# Nanobody design review: DUF2358 domain-containing protein

The target is a DUF2358 domain-containing protein from Cyanobacteriota.

Target sequence: MDILEQIRLDYERFPYDQSYHLYAEDVYFKDPLNQFRGVDRYRRMISFISHWFKDVDLQLHGIDYSSPSQIDTRWTLSWIAPVPWQPRMRIPGRSELGLGDDGKVISHIDYWDCSRLSVLKQLFAWRA

Starting nanobody, numbered sequentially: EVQLVESGGGLVQAGGSLRLSCVASGITLSNRLLAWYRQPPGNERDWVATIQPNGTGYADSVKGRFTVSRDNAKNTLYLQMNSLEPEDTATYYCWDSANDIWGQGTLVTVSS

Folding the sequences together gives this model.
Amino acid sequence: MDILEQIRLDYERFPYDQSYHLYAEDVYFKDPLNQFRGVDRYRRMISFISHWFKDVDLQLHGIDYSSPSQIDTRWTLSWIAPVPWQPRMRIPGRSELGLGDDGKVISHIDYWDCSRLSVLKQLFAWRA
Amino acid sequence: EVQLVESGGGLVQAGGSLRLSCVASGITLSNRLLAWYRQPPGNERDWVATIQPNGTGYADSVKGRFTVSRDNAKNTLYLQMNSLEPEDTATYYCWDSANDIWGQGTLVTVSS
Repeated sequence: MDILEQIRLDYERFPYDQSYHLYAEDVYFKDPLNQFRGVDRYRRMISFISHWFKDVDLQLHGIDYSSPSQIDTRWTLSWIAPVPWQPRMRIPGRSELGLGDDGKVISHIDYWDCSRLSVLKQLFAWRA
Repeated sequence: EVQLVESGGGLVQAGGSLRLSCVASGITLSNRLLAWYRQPPGNERDWVATIQPNGTGYADSVKGRFTVSRDNAKNTLYLQMNSLEPEDTATYYCWDSANDIWGQGTLVTVSS
């Protein structure tokens, strides 16, 4: 199965049954809140999301190669936060997936189309 | 030593087809990220297509018309070019990501 189709399926079923075999063991991950190396650490982040976030929806808007060794996605992530007042969180964003010489994902960088402060305000916003 | 040699270029009428070949020596092409690029006259080198173990990718300008493939037994990378347009006129190069090695190029000229 082509890597673009595998990633489409991963977004559709996020956070479950992700295609970790596409990732290099030492993949670099970065988003506005996190930076680390290792597919095992990446798995643990996804597992945390699956256990604590409710009604998770990762909506894929587009996916394609942007260069010979990079795949870009555009998406919107939403979920219910695990705090007593249960706010509905929403982050529109994009990802850059860098491919190594063997075609494994060696870097995964998320960019948010909103600020970290905006996300924090959502967590505590009374009436959105 | 690693070498890539392109062939299959030539003159073709608009709407025609060509298949380019890139034969490798000194490396095995299987399980590698490989690409085709092209350089139109007087312009910079542009990415055309990528093949890697987990799939293929194409520049928007060639989607549906060009197909990249690999024959591991012949250690050869191919670019099948269909529905050629004058804008496809360029010198075509193959590229091996791991060694950052280019071939010498093969000229494709598409006449209207």

All structures and binding effects here are computed predictions, not experimental findings.

## Trial 1: R32H/G55K/T56Q

Introducing R32H/G55K/T56Q sharply decreases predicted affinity relative to the starting design. Beforehand, binder R32 grazes target D101, binder G55 grazes target D2 and Y65, and binder T56 donates or accepts a backbone hydrogen bond with target D2. The variant cannot be placed reliably, and no single edit can be blamed.

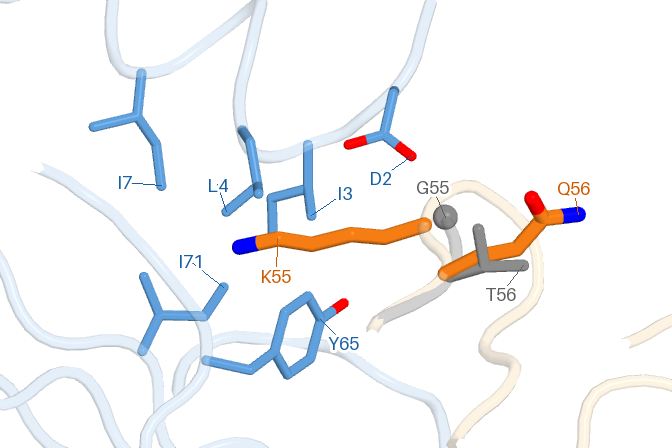
G55K/T56Q overlaid on the earlier pose near target D2 and Y65, with old side chains gray, new ones orange and target residues blue. Only one of the repeated predictions is pictured each time, with dashes for its possible hydrogen bonds; some don't hold up in repeat predictions, and the text doesn't count them.

## Trial 2: T56S

T56S is predicted to make the binder more potent than the starting design, and it is carried forward. This CDR2 position keeps its backbone hydrogen bond to target D2, while binder Q52 gains contact with target L99. Removing a methyl group may let the loop settle differently.

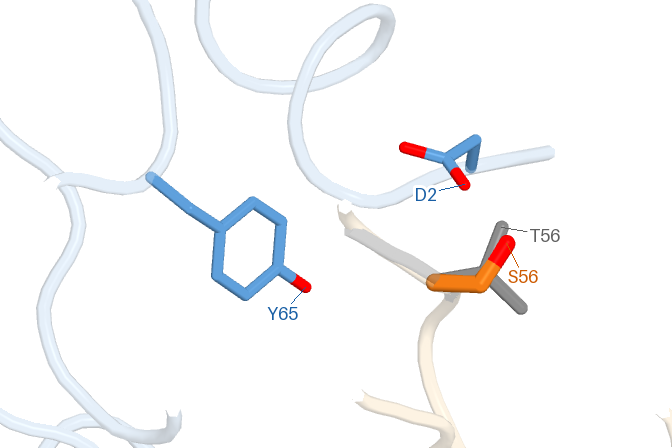
T56S beside target D2 and Y65.

## Trial 3: S56K

For the S56K variant, computed binding strength shrinks greatly. Lysine only brushes target D2 and Y65, the backbone hydrogen bond disappears, and binder Q52 loses target L99. Although target D2 is acidic, no salt bridge forms; the long side chain may instead displace the loop.

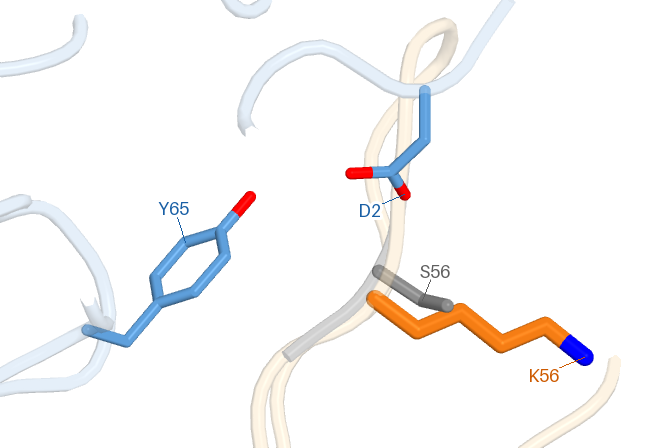
S56K beside target D2 and Y65.

## Trial 4: N31G/S56T/S97K

Introducing N31G/S56T/S97K increases predicted affinity, and all three edits are kept, undoing T56S. In CDR3, S97 hydrogen-bonds to target D101, whereas K97 forms a salt bridge with it and rests against target S69 and G100. Binder positions 31 and 56 keep their contacts. Elsewhere, binder L33 loses its packing against target D101, and binder N54 its hydrogen bond to target G103.

Lysine's charge and reach plausibly suit this acidic target loop, but its contribution is not isolated.

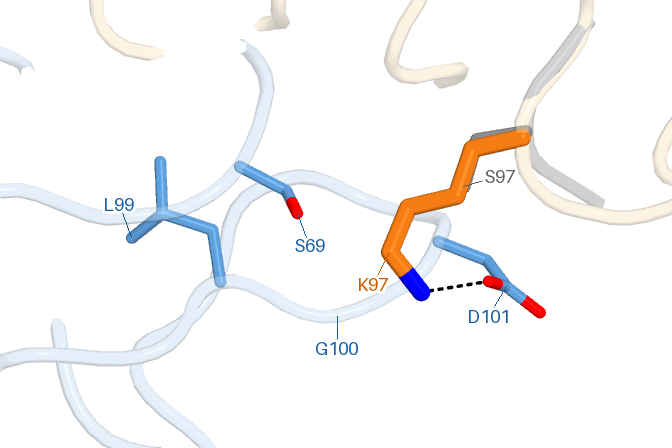
S97K with target S69, G100 and D101.

## Trial 5: Q52Y

Q52Y is expected to render the binder far less potent than the best design so far. In CDR2, Q52 hydrogen-bonds to target Y65 and lies against target G103. Tyrosine yields no dependable binding arrangement, perhaps because its large ring does not fit there.

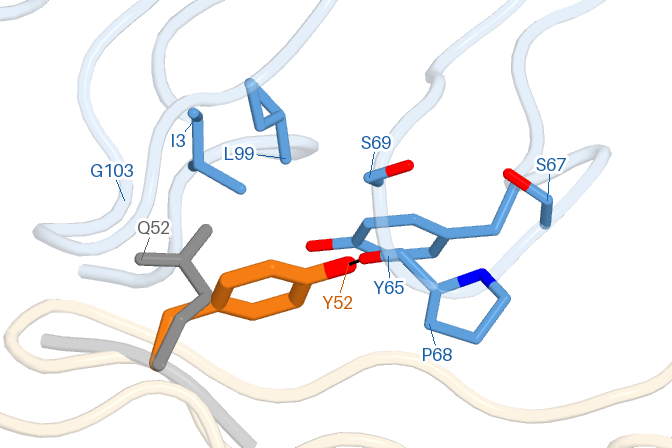
Q52Y among target I3, Y65, L99 and G103.

## Trial 6: G55N

For the G55N variant, modelled binding weakens greatly. G55 in CDR2 only skims target D2, I3 and Y65, yet with asparagine the binder's placement becomes uncertain. The loop may need glycine's small size or its unusual backbone freedom.

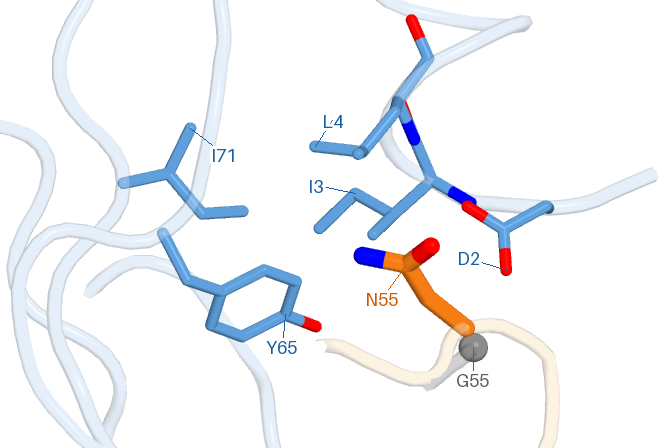
G55N overlaid on the earlier pose near target D2, I3 and Y65.

## Trial 7: P53R

Introducing P53R greatly lowers predicted affinity. Proline in CDR2 sits against target D102, while arginine hardly engages it despite their opposite charges. Binder T50 also loses contact with target Y65. Proline's rigid ring probably helps shape the loop.

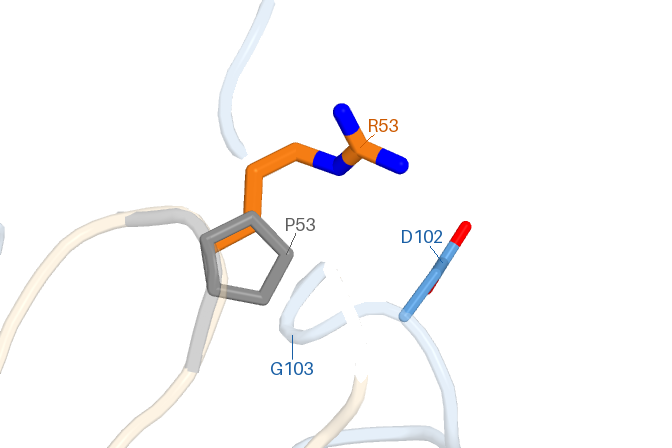
P53R beside target D102 and G103.

## Trial 8: K97S/N99L/D100N

K97S/N99L/D100N is predicted to leave the binder much less potent, with no reliable placement. It removes the lysine that pairs with target D101, while binder N99 and D100, also in CDR3, have no persistent target contacts to lose. The missing salt bridge is a plausible cause, but so is an altered loop shape.

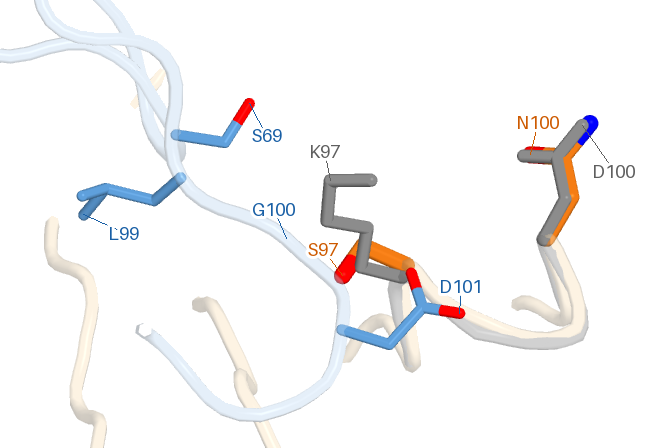
K97S/D100N overlaid on the earlier pose near target S69, G100 and D101.

## Trial 9: Q52H

For the Q52H variant, predicted binding strength grows, and the edit joins the best design so far. Histidine keeps the hydrogen bond to target Y65 and the contact with target G103, and adds packing against target I3 and L99. Binder N54 regains its bond to the target G103 backbone, though binder T50 loses target Y65.

A compact, polar ring seems to suit this partly hydrophobic site, filling it better than glutamine without tyrosine's bulk.

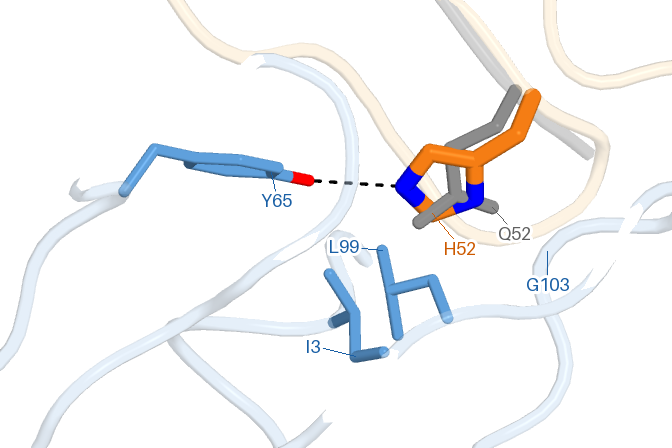
Q52H among target I3, Y65, L99 and G103.

## Trial 10: L33S/A35L/G55V

Introducing L33S/A35L/G55V sharply reduces computed affinity and leaves the complex poorly defined. In CDR1, L33 lies against target S69 and L99 and shares a backbone hydrogen bond with target D101. Binder A35 just reaches target P68. Lost leucine packing or crowding at binder positions 35 and 55 could each contribute.

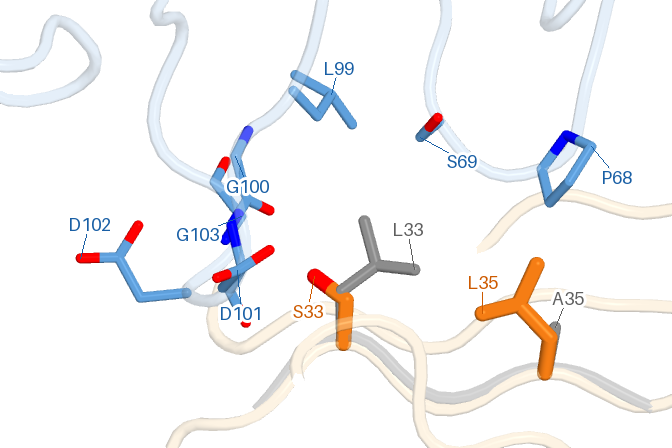
L33S/A35L overlaid on the earlier pose near target P68, S69, L99 and D101.

## Trial 11: T56I

T56I is expected to leave the binder about as potent as the best design so far, and it is not kept. The hydrogen bond to target D2 survives because it uses the binder's backbone, so threonine's hydroxyl appears dispensable.

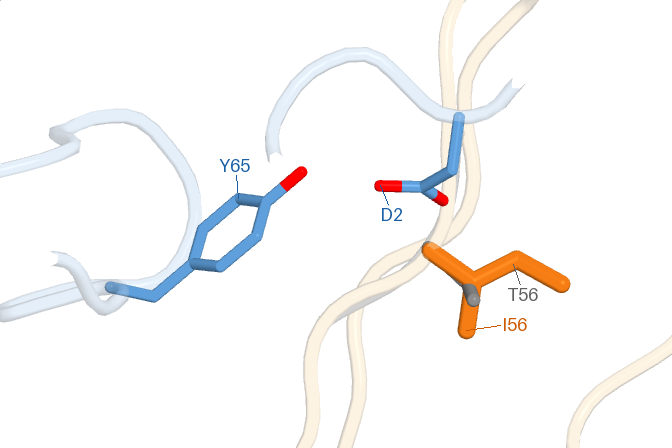
T56I beside target D2 and Y65.

## Trial 12: H52K

For the H52K variant, modelled binding strength falls steeply, and no trustworthy pose emerges. A flexible, charged lysine probably cannot reproduce histidine's fit against target I3, L99 and G103 while also hydrogen-bonding to target Y65.

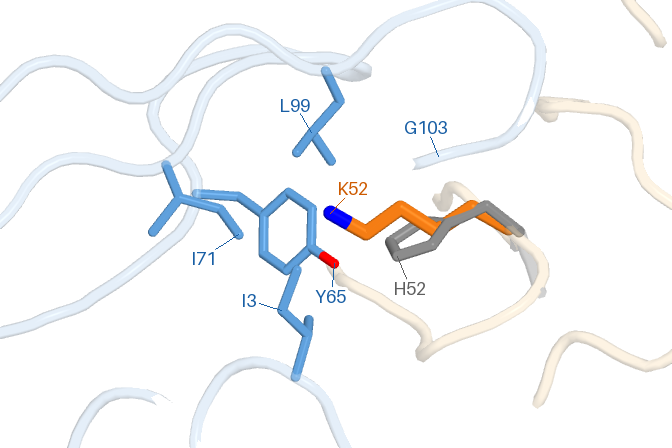
H52K overlaid on the earlier pose near target I3, Y65, L99 and G103.

## Trial 13: G55A

Introducing G55A greatly decreases predicted affinity. Alanine presses against target D2 and I3, which glycine only skims. Meanwhile, binder N54 loses its packing with target I3 and L22 and its bond to target G103. As with G55N, the result suggests that a side chain here disturbs the loop, even one that makes contacts of its own.

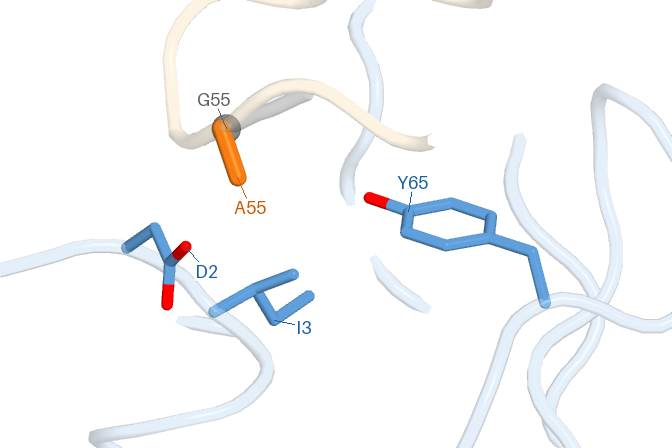
G55A beside target D2, I3 and Y65.

## Trial 14: N54G

N54G is predicted to leave potency about the same, and it is not kept. Glycine retains the backbone-to-backbone hydrogen bond with target I3, but gives up packing against target I3 and L22 and the bond to target G103. Those contacts therefore seem expendable, and their loss alone is unlikely to explain G55A.

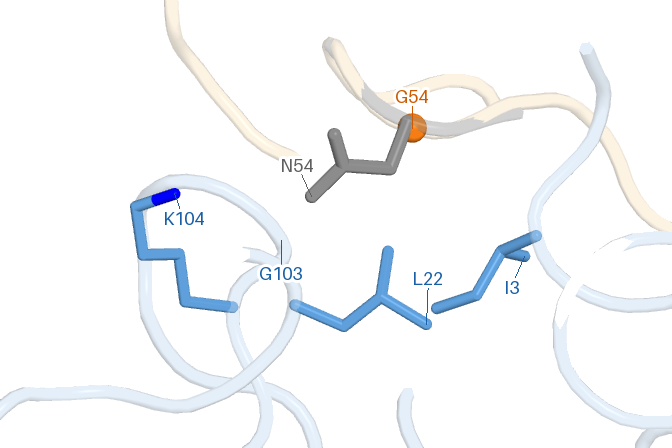
N54G with target I3, L22 and G103.

## Trial 15: R32Y/T56D/G57L

For the R32Y/T56D/G57L variant, computed binding strength drops heavily, and the binder's position is unresolved. Beforehand, binder R32 and G57 lightly touch target D101 and Y65, respectively. Aspartate at binder position 56 could repel its backbone's partner, target D2, or leucine could crowd target Y65; the effects cannot be separated.

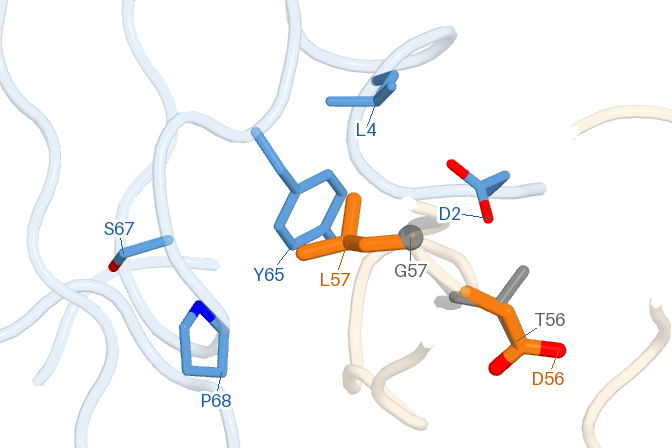
T56D/G57L overlaid on the earlier pose near target D2 and Y65.

## Trial 16: L33Q/G57K/K97Q

Introducing L33Q/G57K/K97Q decreases predicted affinity and changes the pose. Binder position 33 trades target S69, L99 and D101 for target Y16, and binder position 97 loses its salt bridge without finding a lasting partner. Binder K57 lies against target R13 and Y16, hydrogen-bonds to the target V56 backbone and forms a salt bridge with target D57. These contacts apparently do not compensate for those lost.

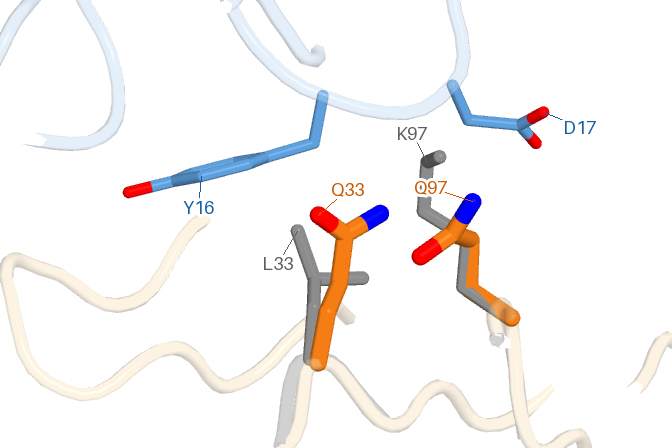
L33Q/K97Q near target Y16 and D17, with the old binder overlaid on the new pose.

## Trial 17: G31Q/L33F/G57R

G31Q/L33F/G57R is expected to make the binder far less potent. Two lightly contacting binder glycines gain long side chains, and an aromatic ring replaces the leucine beside target S69 and L99. Crowding is possible, but without a credible pose the contacts cannot identify the cause.

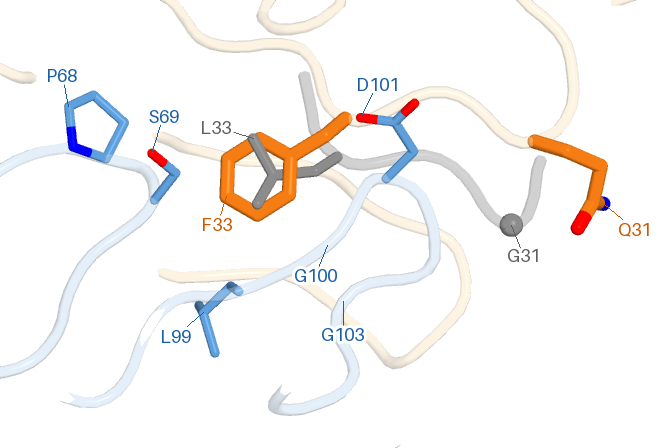
G31Q/L33F near target S69, L99 and D101.

## Trial 18: T56S

For the T56S variant, predicted binding strength persists at about the same level, and threonine stays. The backbone hydrogen bond to target D2 is unchanged. The benefit in trial 2 may depend on context: there it accompanies a new contact between binder position 52 and target L99, which H52 already supplies.

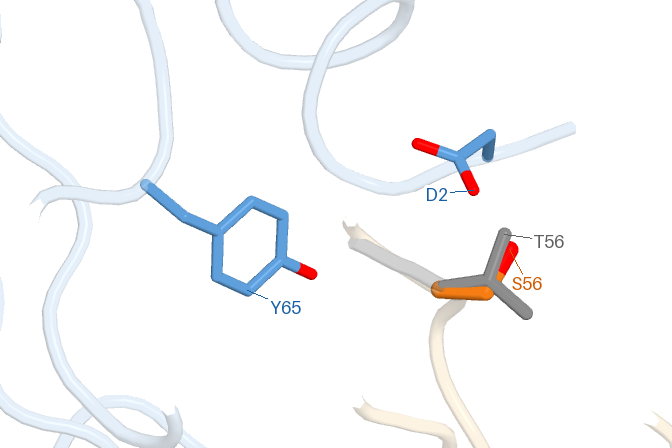
T56S beside target D2 and Y65.

## The design and its interface

The overall best comes from trial 9. It differs from the start by N31G/Q52H/S97K and is predicted to bind far better, with a confidently modelled interface.

Final sequence: EVQLVESGGGLVQAGGSLRLSCVASGITLSGRLLAWYRQPPGNERDWVATIHPNGTGYADSVKGRFTVSRDNAKNTLYLQMNSLEPEDTATYYCWDKANDIWGQGTLVTVSS

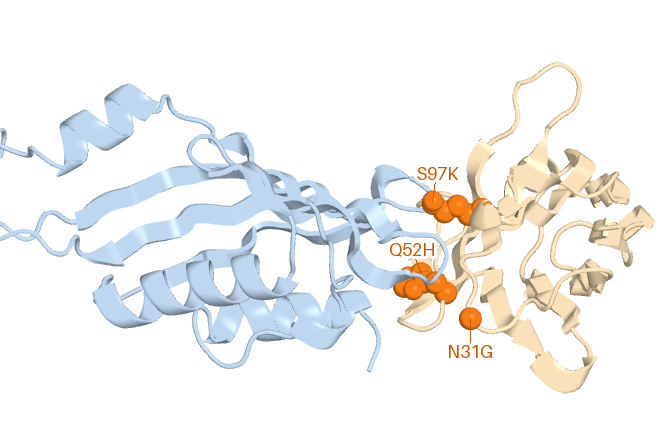
The whole complex, with the target pale blue, the binder pale orange and the changed side chains of N31G/Q52H/S97K as orange spheres.

## What this target wants

The predictions favor a compact, hydrogen-bonding ring at binder position 52, where histidine meets target I3, Y65, L99 and G103. They also favor designs with lysine at 97, paired with target D101, and leucine at 33, against target S69 and L99, although neither position is edited alone. Binder Y37, W47, T50 and W95 surround target P68, and binder K63 pairs with target D64; these contacts are untested.

In the binder's CDR2, the predictions favor keeping P53, G55 and the backbone hydrogen bonds to target D2 and I3. Position 54 tolerates glycine, and position 56 accepts threonine, serine or isoleucine. They disfavor tyrosine or lysine at 52, arginine at 53, lysine at 56 and even alanine at 55. A nearby acidic target residue is not enough reason to put positive charge into this loop.